# Mutating a nanobody against a Desulfobacteraceae Double Cache protein

The starting design is a 125-residue nanobody that sits against a helix and neighbouring loops of a Double Cache domain-containing protein from a Desulfobacteraceae bacterium.

Target sequence: MFVYNCNKEVMAAHINSKLVGMKLSEFIDKTGRYLSYDLCVEALKPKGGWAEYWWSKAGGTTPERKISYILKVQGQPYEVSAGIYNPSMTLKQLNDMLK

Starting nanobody: QVQLQESGGGLVQAGGSLRLSCAASGGNYRLFLAGWFRQAPGKEREFVAASFRSVGRTYYADSVRGRFTISRDNAKNTVYLEMNSLKPEDTAVYYCAAGVSGPDDDDDPGGYEFWGQGTQVTVSS

Predicted structure:
Amino acid sequence: MFVYNCNKEVMAAHINSKLVGMKLSEFIDKTGRYLSYDLCVEALKPKGGWAEYWWSKAGGTTPERKISYILKVQGQPYEVSAGIYNPSMTLKQLNDMLK
Amino acid sequence: QVQLQESGGGLVQAGGSLRLSCAASGGNYRLFLAGWFRQAPGKEREFVAASFRSVGRTYYADSVRGRFTISRDNAKNTVYLEMNSLKPEDTAVYYCAAGVSGPDDDDDPGGYEFWGQGTQVTVSS
Repeated sequence: MFVYNCNKEVMAAHINSKLVGMKLSEFIDKTGRYLSYDLCVEALKPKGGWAEYWWSKAGGTTPERKISYILKVQGQPYEVSAGIYNPSMTLKQLNDMLK
Repeated sequence: QVQLQESGGGLVQAGGSLRLSCAASGGNYRLFLAGWFRQAPGKEREFVAASFRSVGRTYYADSVRGRFTISRDNAKNTVYLEMNSLKPEDTAVYYCAAGVSGPDDDDDPGGYEFWGQGTQVTVSS
């Protein structure tokens, strides 16, 4: 689980404390995806949304496919996201379920 | 208080074009993450397009991709939505939302997003 401030474009909270305060433009996955900007766009949607990217598990060095859901916290200046490593669920399936 | 103001809405025939504008009222406030949303009568508000100030990335809802373009004029602190090939299904109130800088803090936007009051777009068949 991690927290962005999308309007300030920063990581506001993360279990890996070295990431806290980093600019969202610094989070680029192995495919060149700006994963945090993708998530911040999903957070603009009324019911939030899902994004996919490649990321390493804690203690690992090999990126794996992660899917994360993000939602804006009502009345607060940040967004909360949580994800799981999953090779098969599509974003279309996940986002269609939010409708 | 800072408020976003949309302009450029109106009535247009199907196939026509409109350009919406969004800027903060009451000063030269920079717009950071900016987005356009729309709400048709009886429907939930839906995402249309978004643009980040710090990088040149733009995003679109599938229903408008290829027809709408979000752009910025940073010298005017204004965000635009250029709408082409308009369809009756595009009829809605269009809202702008954005993070805004403080008047005396040139690179540190506030953490909150602000919303405009909306501008009506009506596309006749």

Numbering runs sequentially along each chain, with no antibody scheme. All structures and binding changes here come from a prediction model and its interface score, and none from laboratory measurement.

The target helix presents Tyr37, Asp38, Cys40, Val41 and Leu44. The nanobody covers them with Leu33 from CDR1, Phe52, Val55, Arg57 and Tyr59 from CDR2, and framework Phe37 and Phe47. CDR3 reaches the target's loops at Asn7, Lys8, Gln76 and Pro77, while framework Glu44 pairs with target Lys47. Each mutant is compared with the parent sequence, meaning the best design up to that point.

## Phe32→Tyr, Arg57→Glu and Gly111→Ala

Phe32 in CDR1 grazes target Asn7 and Glu9, Arg57 lies against target Tyr34 and Tyr37, and the Gly111 backbone in CDR3 hydrogen-bonds to target Asn7. The mutant is far inferior by the score, and the model cannot place it reliably. A glutamate near target Asp38 could be repelled, but the three effects cannot be separated.

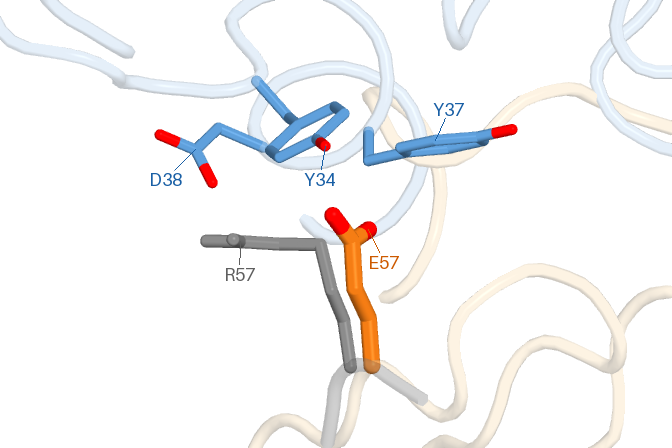
Arg57→Glu laid onto the parent's pose by target Tyr34, Tyr37 and Asp38, with the old side chain gray, the new one orange and target residues blue. In every panel, a dashed line is a polar contact in that particular model; a bond that most other predictions lack is treated as absent in the text.

## Phe32→Ile

Here the aromatic ring skimming target Asn7 and Glu9 is the only thing replaced. Predicted binding is improved, and this becomes the parent sequence. Ile32 settles against Asn7, and the nanobody's Ala50 now reaches target Val41. The smaller, branched side chain probably lets the surfaces seat more closely.

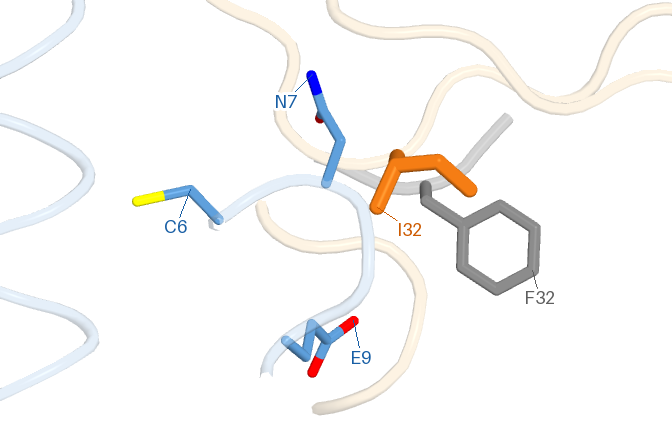
Phe32→Ile with target Cys6, Asn7 and Glu9.

## Ser54→Arg

Ser54 in CDR2 hydrogen-bonds to target Glu9. With arginine there, predicted binding is sharply reduced. Arg54 makes a salt bridge to Glu9 but also approaches target Lys23, and helix contacts from the nanobody's Leu33 and Ala50 are lost. In this background, the nearby like charge and looser packing may outweigh the ion pair.

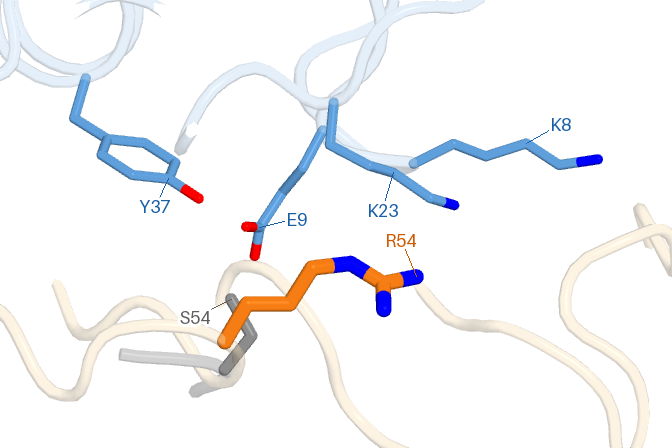
Ser54→Arg with target Lys8, Glu9, Lys23 and Tyr37.

## Glu113→Leu

Glu113 in CDR3 rests against target Leu44 and forms a salt bridge with target Lys72. The mutant is inferior by the score. Leucine keeps the Leu44 contact but loses Lys72, and the nanobody's hold on target Cys40 and Val41 loosens. Nothing here appears to make up for those losses.

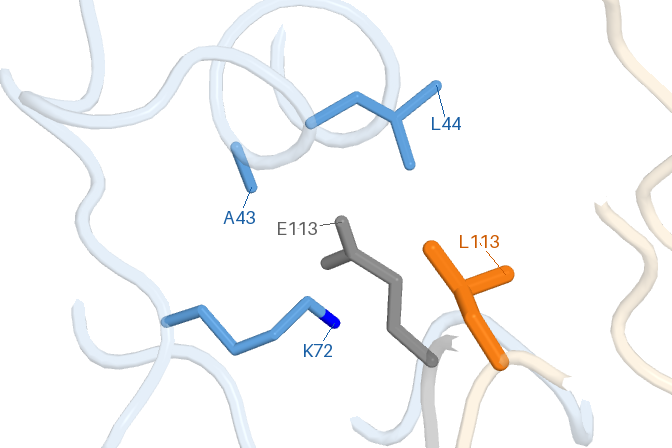
Glu113→Leu with target Ala43, Leu44 and Lys72.

## Gly111→Val

In the current parent, Gly111 passes lightly by target Asn5, Asn7 and Pro77. Valine greatly reduces predicted binding. It only brushes Asn7, and the nanobody's Arg57 loses a salt bridge to target Asp38. CDR3 may need the small size or backbone freedom of glycine here.

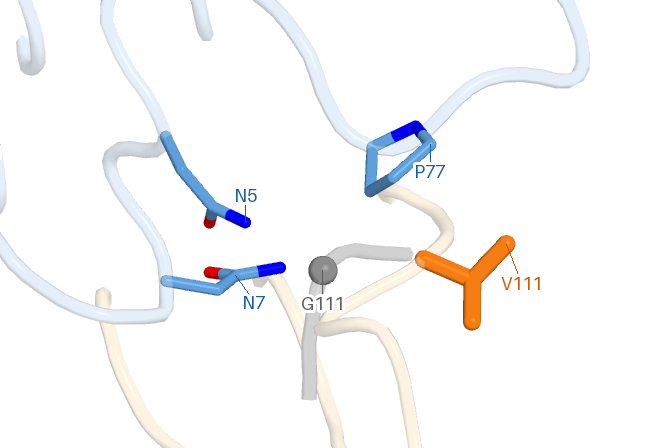
Gly111→Val with target Asn5, Asn7 and Pro77.

## Gly110→Gln

The adjacent CDR3 glycine has only glancing contact with target Asn5 and Lys8. By the score, the glutamine mutant is inferior. Gln110 finds no lasting partner on the target, and the contacts leave the drop unexplained.

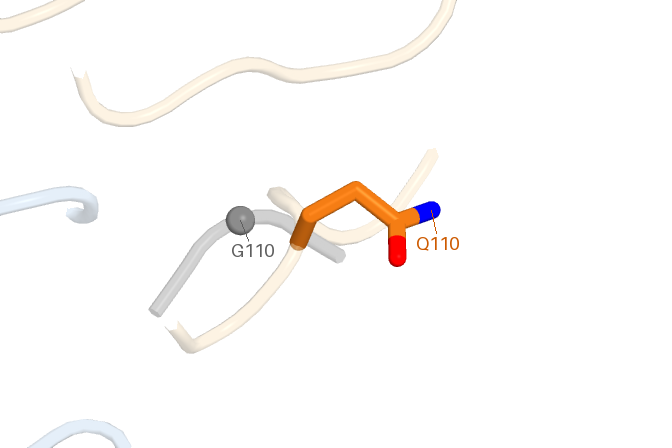
Gly110→Gln, with no target residue close enough to draw.

## Gly111→Leu

Leucine now replaces the glycine beside target Asn5, Asn7 and Pro77. Predicted binding is again much reduced. Leu111 makes no consistent target contact, so a longer side chain appears no easier to accommodate than valine.

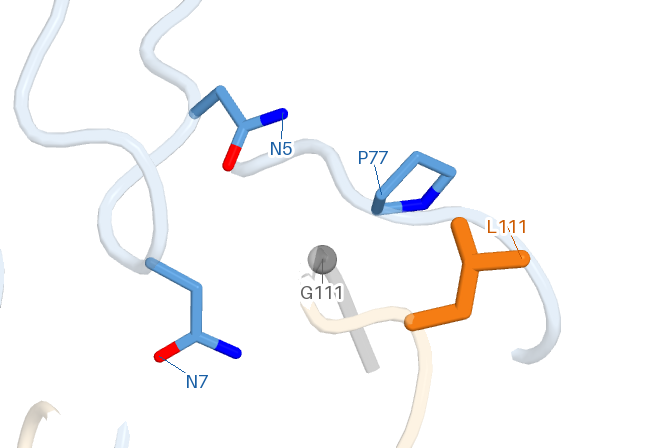
Gly111→Leu with target Asn5, Asn7 and Pro77.

## Tyr59→Gly

Tyr59 in CDR2 lies across target Tyr37, Asp38 and Val41, hydrogen-bonding to both the side chain and backbone of Asp38. Removing its side chain gives a mutant inferior by the score. Only a faint touch on Val41 remains, and the nanobody shifts, gaining backbone hydrogen bonds to target Glu9 while losing helix contacts. The tyrosine likely helps hold CDR2 in register.

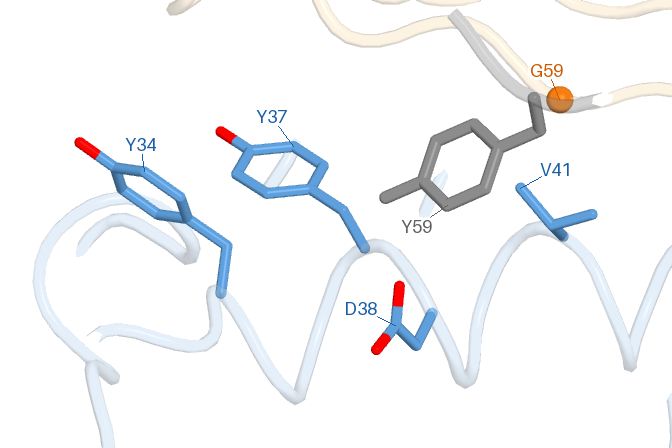
Tyr59→Gly with target Tyr34, Tyr37, Asp38 and Val41.

## Leu33→Pro, Gly111→Asn and Tyr112→Val

Leu33 covers target Cys40, Val41 and Leu44. In CDR3, Gly111 skirts target Asn5, Asn7 and Pro77, and Tyr112 leans on target Gln76 and Pro77. Predicted binding is severely reduced, with no dependable arrangement of the complex. Proline could distort CDR1, though either CDR3 mutation might also be responsible.

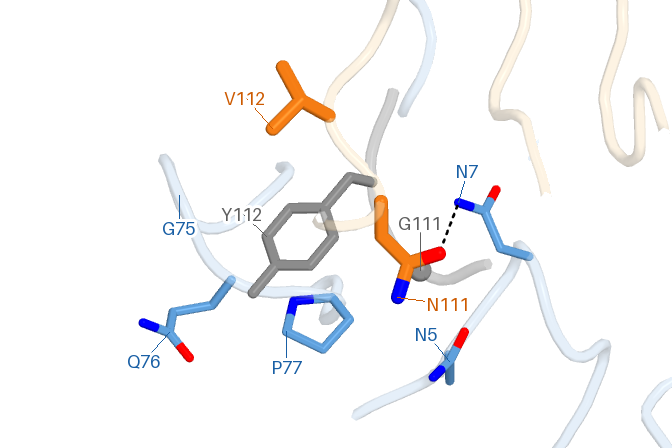
Gly111→Asn and Tyr112→Val with target Asn5, Asn7, Gly75, Gln76 and Pro77.

## Leu33→Val, Phe52→Tyr and Val55→Tyr

All three positions face the target helix: Leu33 at Cys40, Val41 and Leu44, Phe52 at Tyr37 and Cys40, and Val55 at Tyr37. This mutant is far inferior by the score, and its placement is uncertain. Shortening one side chain while enlarging two may spoil the fit, but none can be singled out.

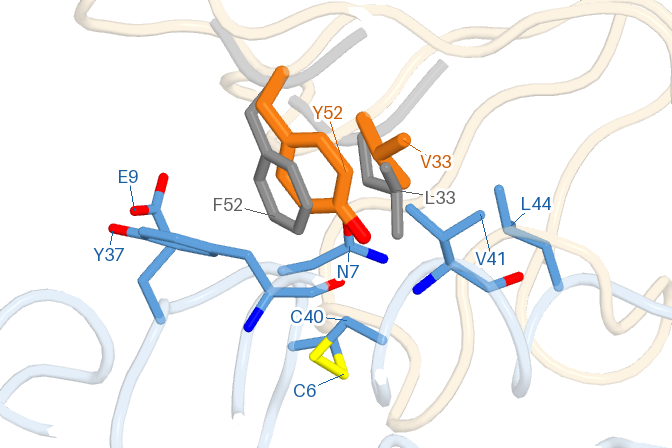
Phe52→Tyr and Leu33→Val laid onto the parent's pose, with target Cys6, Asn7, Glu9, Tyr37, Cys40, Val41 and Leu44.

## Leu33→Ile, Ala50→Ser and Tyr59→Arg

Leu33, Ala50 and Tyr59 converge on target Val41, with Tyr59 also bonded to target Asp38. Predicted binding is heavily reduced, and no trustworthy complex emerges. Two of the replacements bring more polar groups to a hydrophobic patch, a plausible but unisolated cause.

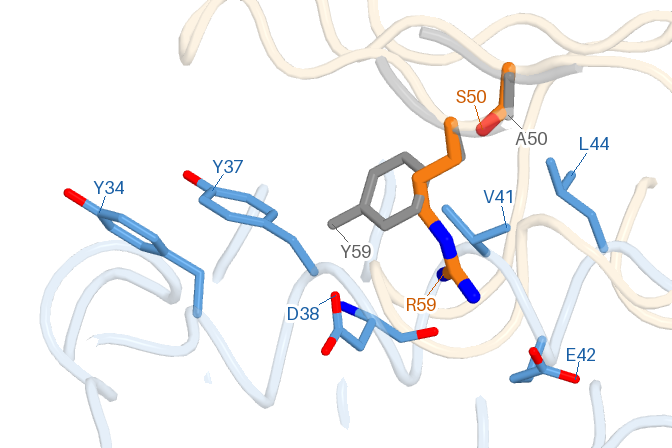
Tyr59→Arg and Ala50→Ser laid onto the parent's pose, with target Tyr34, Tyr37, Asp38, Val41, Glu42 and Leu44.

## Ile32→Leu, Tyr59→Phe and Tyr112→His

Ile32 contacts target Asn7, Tyr59 bonds to target Asp38, and Tyr112 sits against target Gln76 and Pro77. The score finds this mutant inferior. Leu32 keeps its contact, Phe59 retains target Tyr37 and Val41 but loses the Asp38 hydrogen bonds, and His112 disengages. Either loss could account for the result.

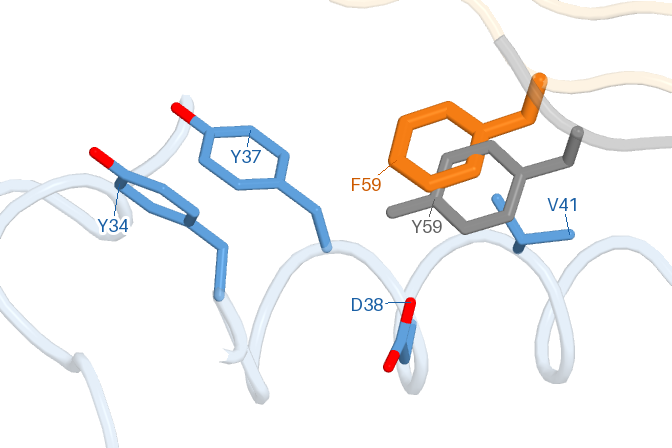
Tyr59→Phe with target Tyr34, Tyr37, Asp38 and Val41.

## Phe52→Trp

Phe52 in CDR2 rests on target Tyr37 and Cys40. With tryptophan, predicted binding is greatly improved, and the mutation enters the parent sequence. Trp52 keeps both contacts, extends to target Cys6 and Glu9, and hydrogen-bonds to the Tyr37 backbone. The larger ring seems to fill space between the helix and the target's N-terminal segment, and it offers an NH that phenylalanine lacks.

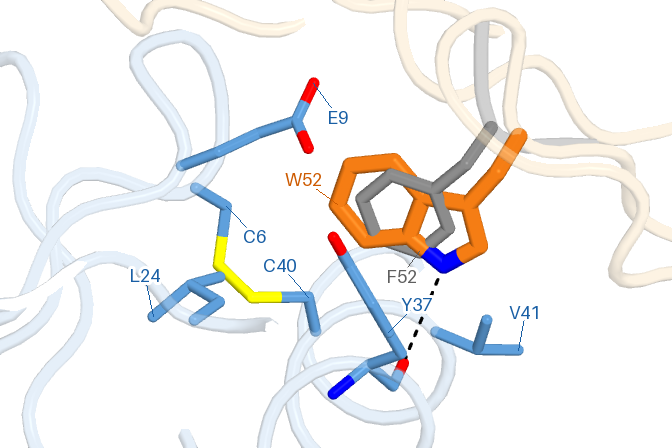
Phe52→Trp with target Cys6, Glu9, Leu24, Tyr37, Cys40 and Val41.

## Gly99→Ile

Gly99, early in CDR3, just reaches target Asn7. Isoleucine leaves predicted binding essentially unchanged, so the parent stays. Ile99 meets target Cys6, Asn7 and Leu44, and the Gly111 backbone bonds to target Lys72. However, the nanobody's Trp52 and Val100 lose hydrogen bonds to the target, so gains and losses may cancel.

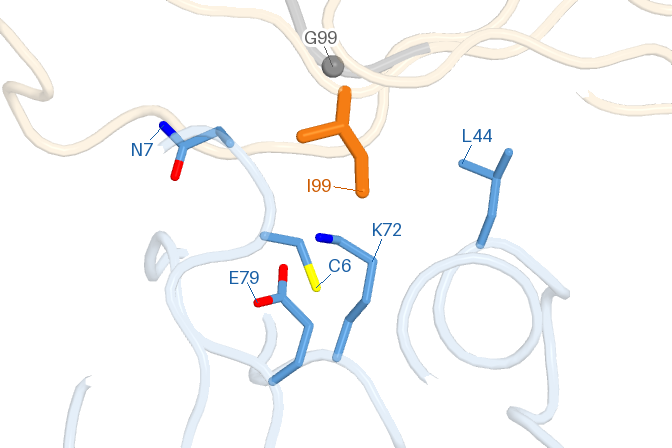
Gly99→Ile with target Cys6, Asn7, Leu44, Lys72 and Glu79.

## Gly110→Asp

Gly110 now makes only a passing contact with target Pro77. The aspartate mutant is far inferior by the score. The nanobody docks differently, leaving Asp110 loosely near target Thr61. Local contacts do not explain the move, though the loop's shape may have changed.

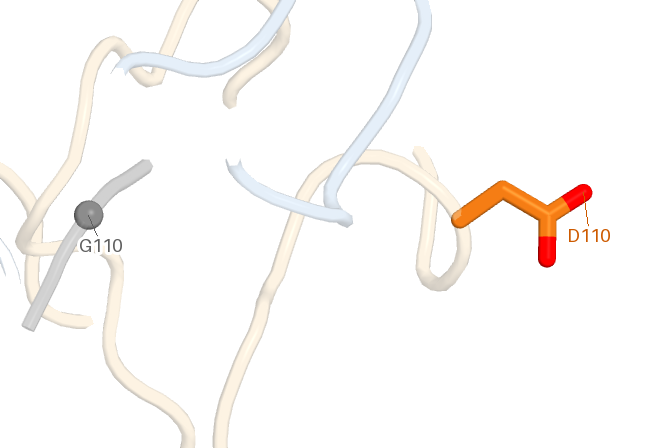
Gly110→Asp with the parent laid onto the new pose, and no target residue close enough to draw.

## Ser54→Arg, Ser101→Lys and Glu113→Leu

Ser54 hydrogen-bonds to target Glu9, Ser101 in CDR3 has no regular partner, and Glu113 lies against target Lys72. Together these mutations reduce predicted binding. Arg54 pairs with Glu9, Leu113 touches target Leu44 and Lys72, and Lys101 stays unengaged. These reasonable-looking contacts give no clear cause for the decline.

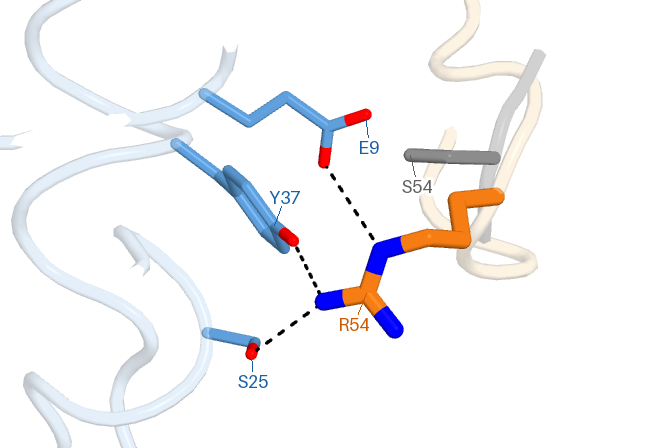
Ser54→Arg with target Glu9, Ser25 and Tyr37.

## Ser54→Arg, Gly99→Ile and Glu113→Leu

The same replacements of Ser54, by target Glu9, and Glu113, by target Lys72, are now combined with that of Gly99, by target Asn7. The mutant is superior by the score, and all three carry forward. Arg54 pairs with Glu9 and also bonds to the Asn7 backbone. Ile99 spans target Asn7, Leu44 and Lys72, while Leu113 and the Gly111 backbone engage Lys72.

None of the three helped alone, although Arg54 and Leu113 were tested singly only before Trp52 arrived. Ile99 may provide packing that lets the other two sit well, but the gain belongs to the combination.

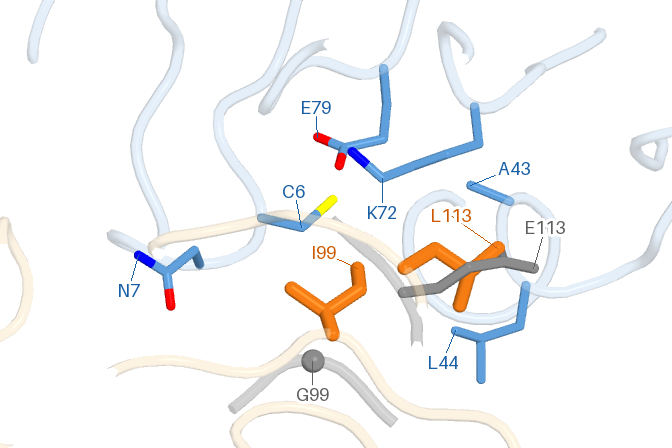
Gly99→Ile and Glu113→Leu with target Cys6, Asn7, Ala43, Leu44, Lys72 and Glu79.

## Leu33→Trp

Leu33 still bridges target Cys40, Val41 and Leu44. Tryptophan reduces predicted binding by a wide margin. It retains only Leu44, and the nanobody slides, bringing its Arg54 close to target Lys23. The site appears fitted to leucine, with little room for a large ring.

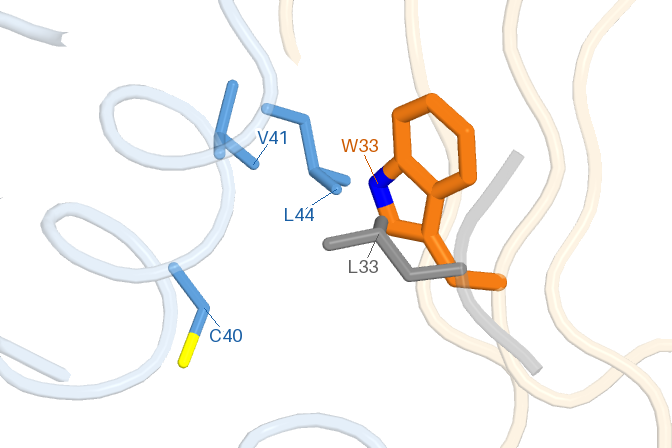
Leu33→Trp with target Cys40, Val41 and Leu44.

## Arg57→Lys, Ser101→Arg and Gly110→Asp

Arg57 lies along target Tyr34 and Tyr37 and pairs with target Asp38. Ser101 brushes target Asn7, and Gly110 brushes both Asn7 and Pro77. Predicted binding is about the same, and the parent is retained. Lys57 keeps the tyrosine contacts without the salt bridge, Arg101 rests against Asn7, and Asp110 remains peripheral. The earlier penalty for Asp110 therefore seems to depend on its surroundings.

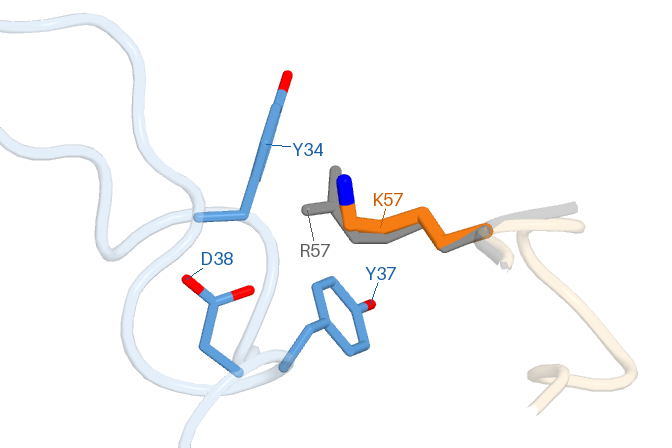
Arg57→Lys with target Tyr34, Tyr37 and Asp38.

## The final design and what the target favors

The best design carries Phe32→Ile, Phe52→Trp, Ser54→Arg, Gly99→Ile and Glu113→Leu. It is far superior to the start by the score, and its interface is modelled with confidence.

Final nanobody: QVQLQESGGGLVQAGGSLRLSCAASGGNYRLILAGWFRQAPGKEREFVAASWRRVGRTYYADSVRGRFTISRDNAKNTVYLEMNSLKPEDTAVYYCAAIVSGPDDDDDPGGYLFWGQGTQVTVSS

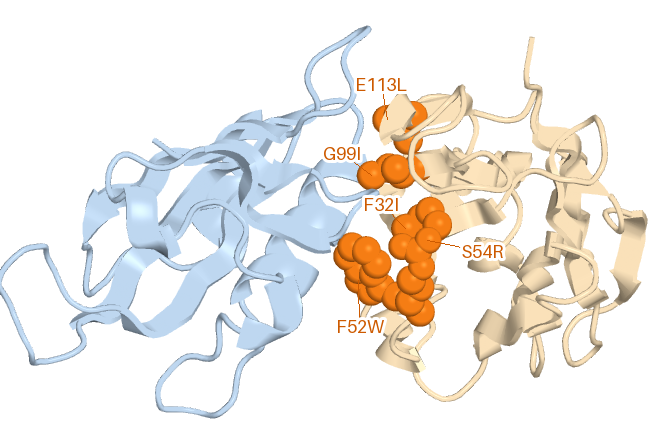
The final complex, with the target pale blue, the nanobody pale orange and side chains that differ from the start as orange spheres.

The predictions favor well-fitted hydrophobic cover over the target helix at Tyr37, Cys40, Val41 and Leu44. On the nanobody, this means tryptophan at 52, the largest single gain, and leucine at 33, with framework Phe37 and Phe47 alongside. Tyr59 supplies both a ring and a hydrogen bond to target Asp38, and Arg57 lies along the target's tyrosines, where lysine is tolerated in combination.

Around the edge, the model prefers isoleucine at nanobody position 32 against target Asn7, and the design keeps Tyr112 against target Gln76 and Pro77. Arg54, Ile99 and Leu113 are favored as a set, linking target Glu9, Asn7, Leu44 and Lys72. The predictions argue against any side chain at nanobody position 111, bulk at 33, stripping Tyr59, or placing positive charge close to target Lys23, and they leave glycine the safest choice at 110.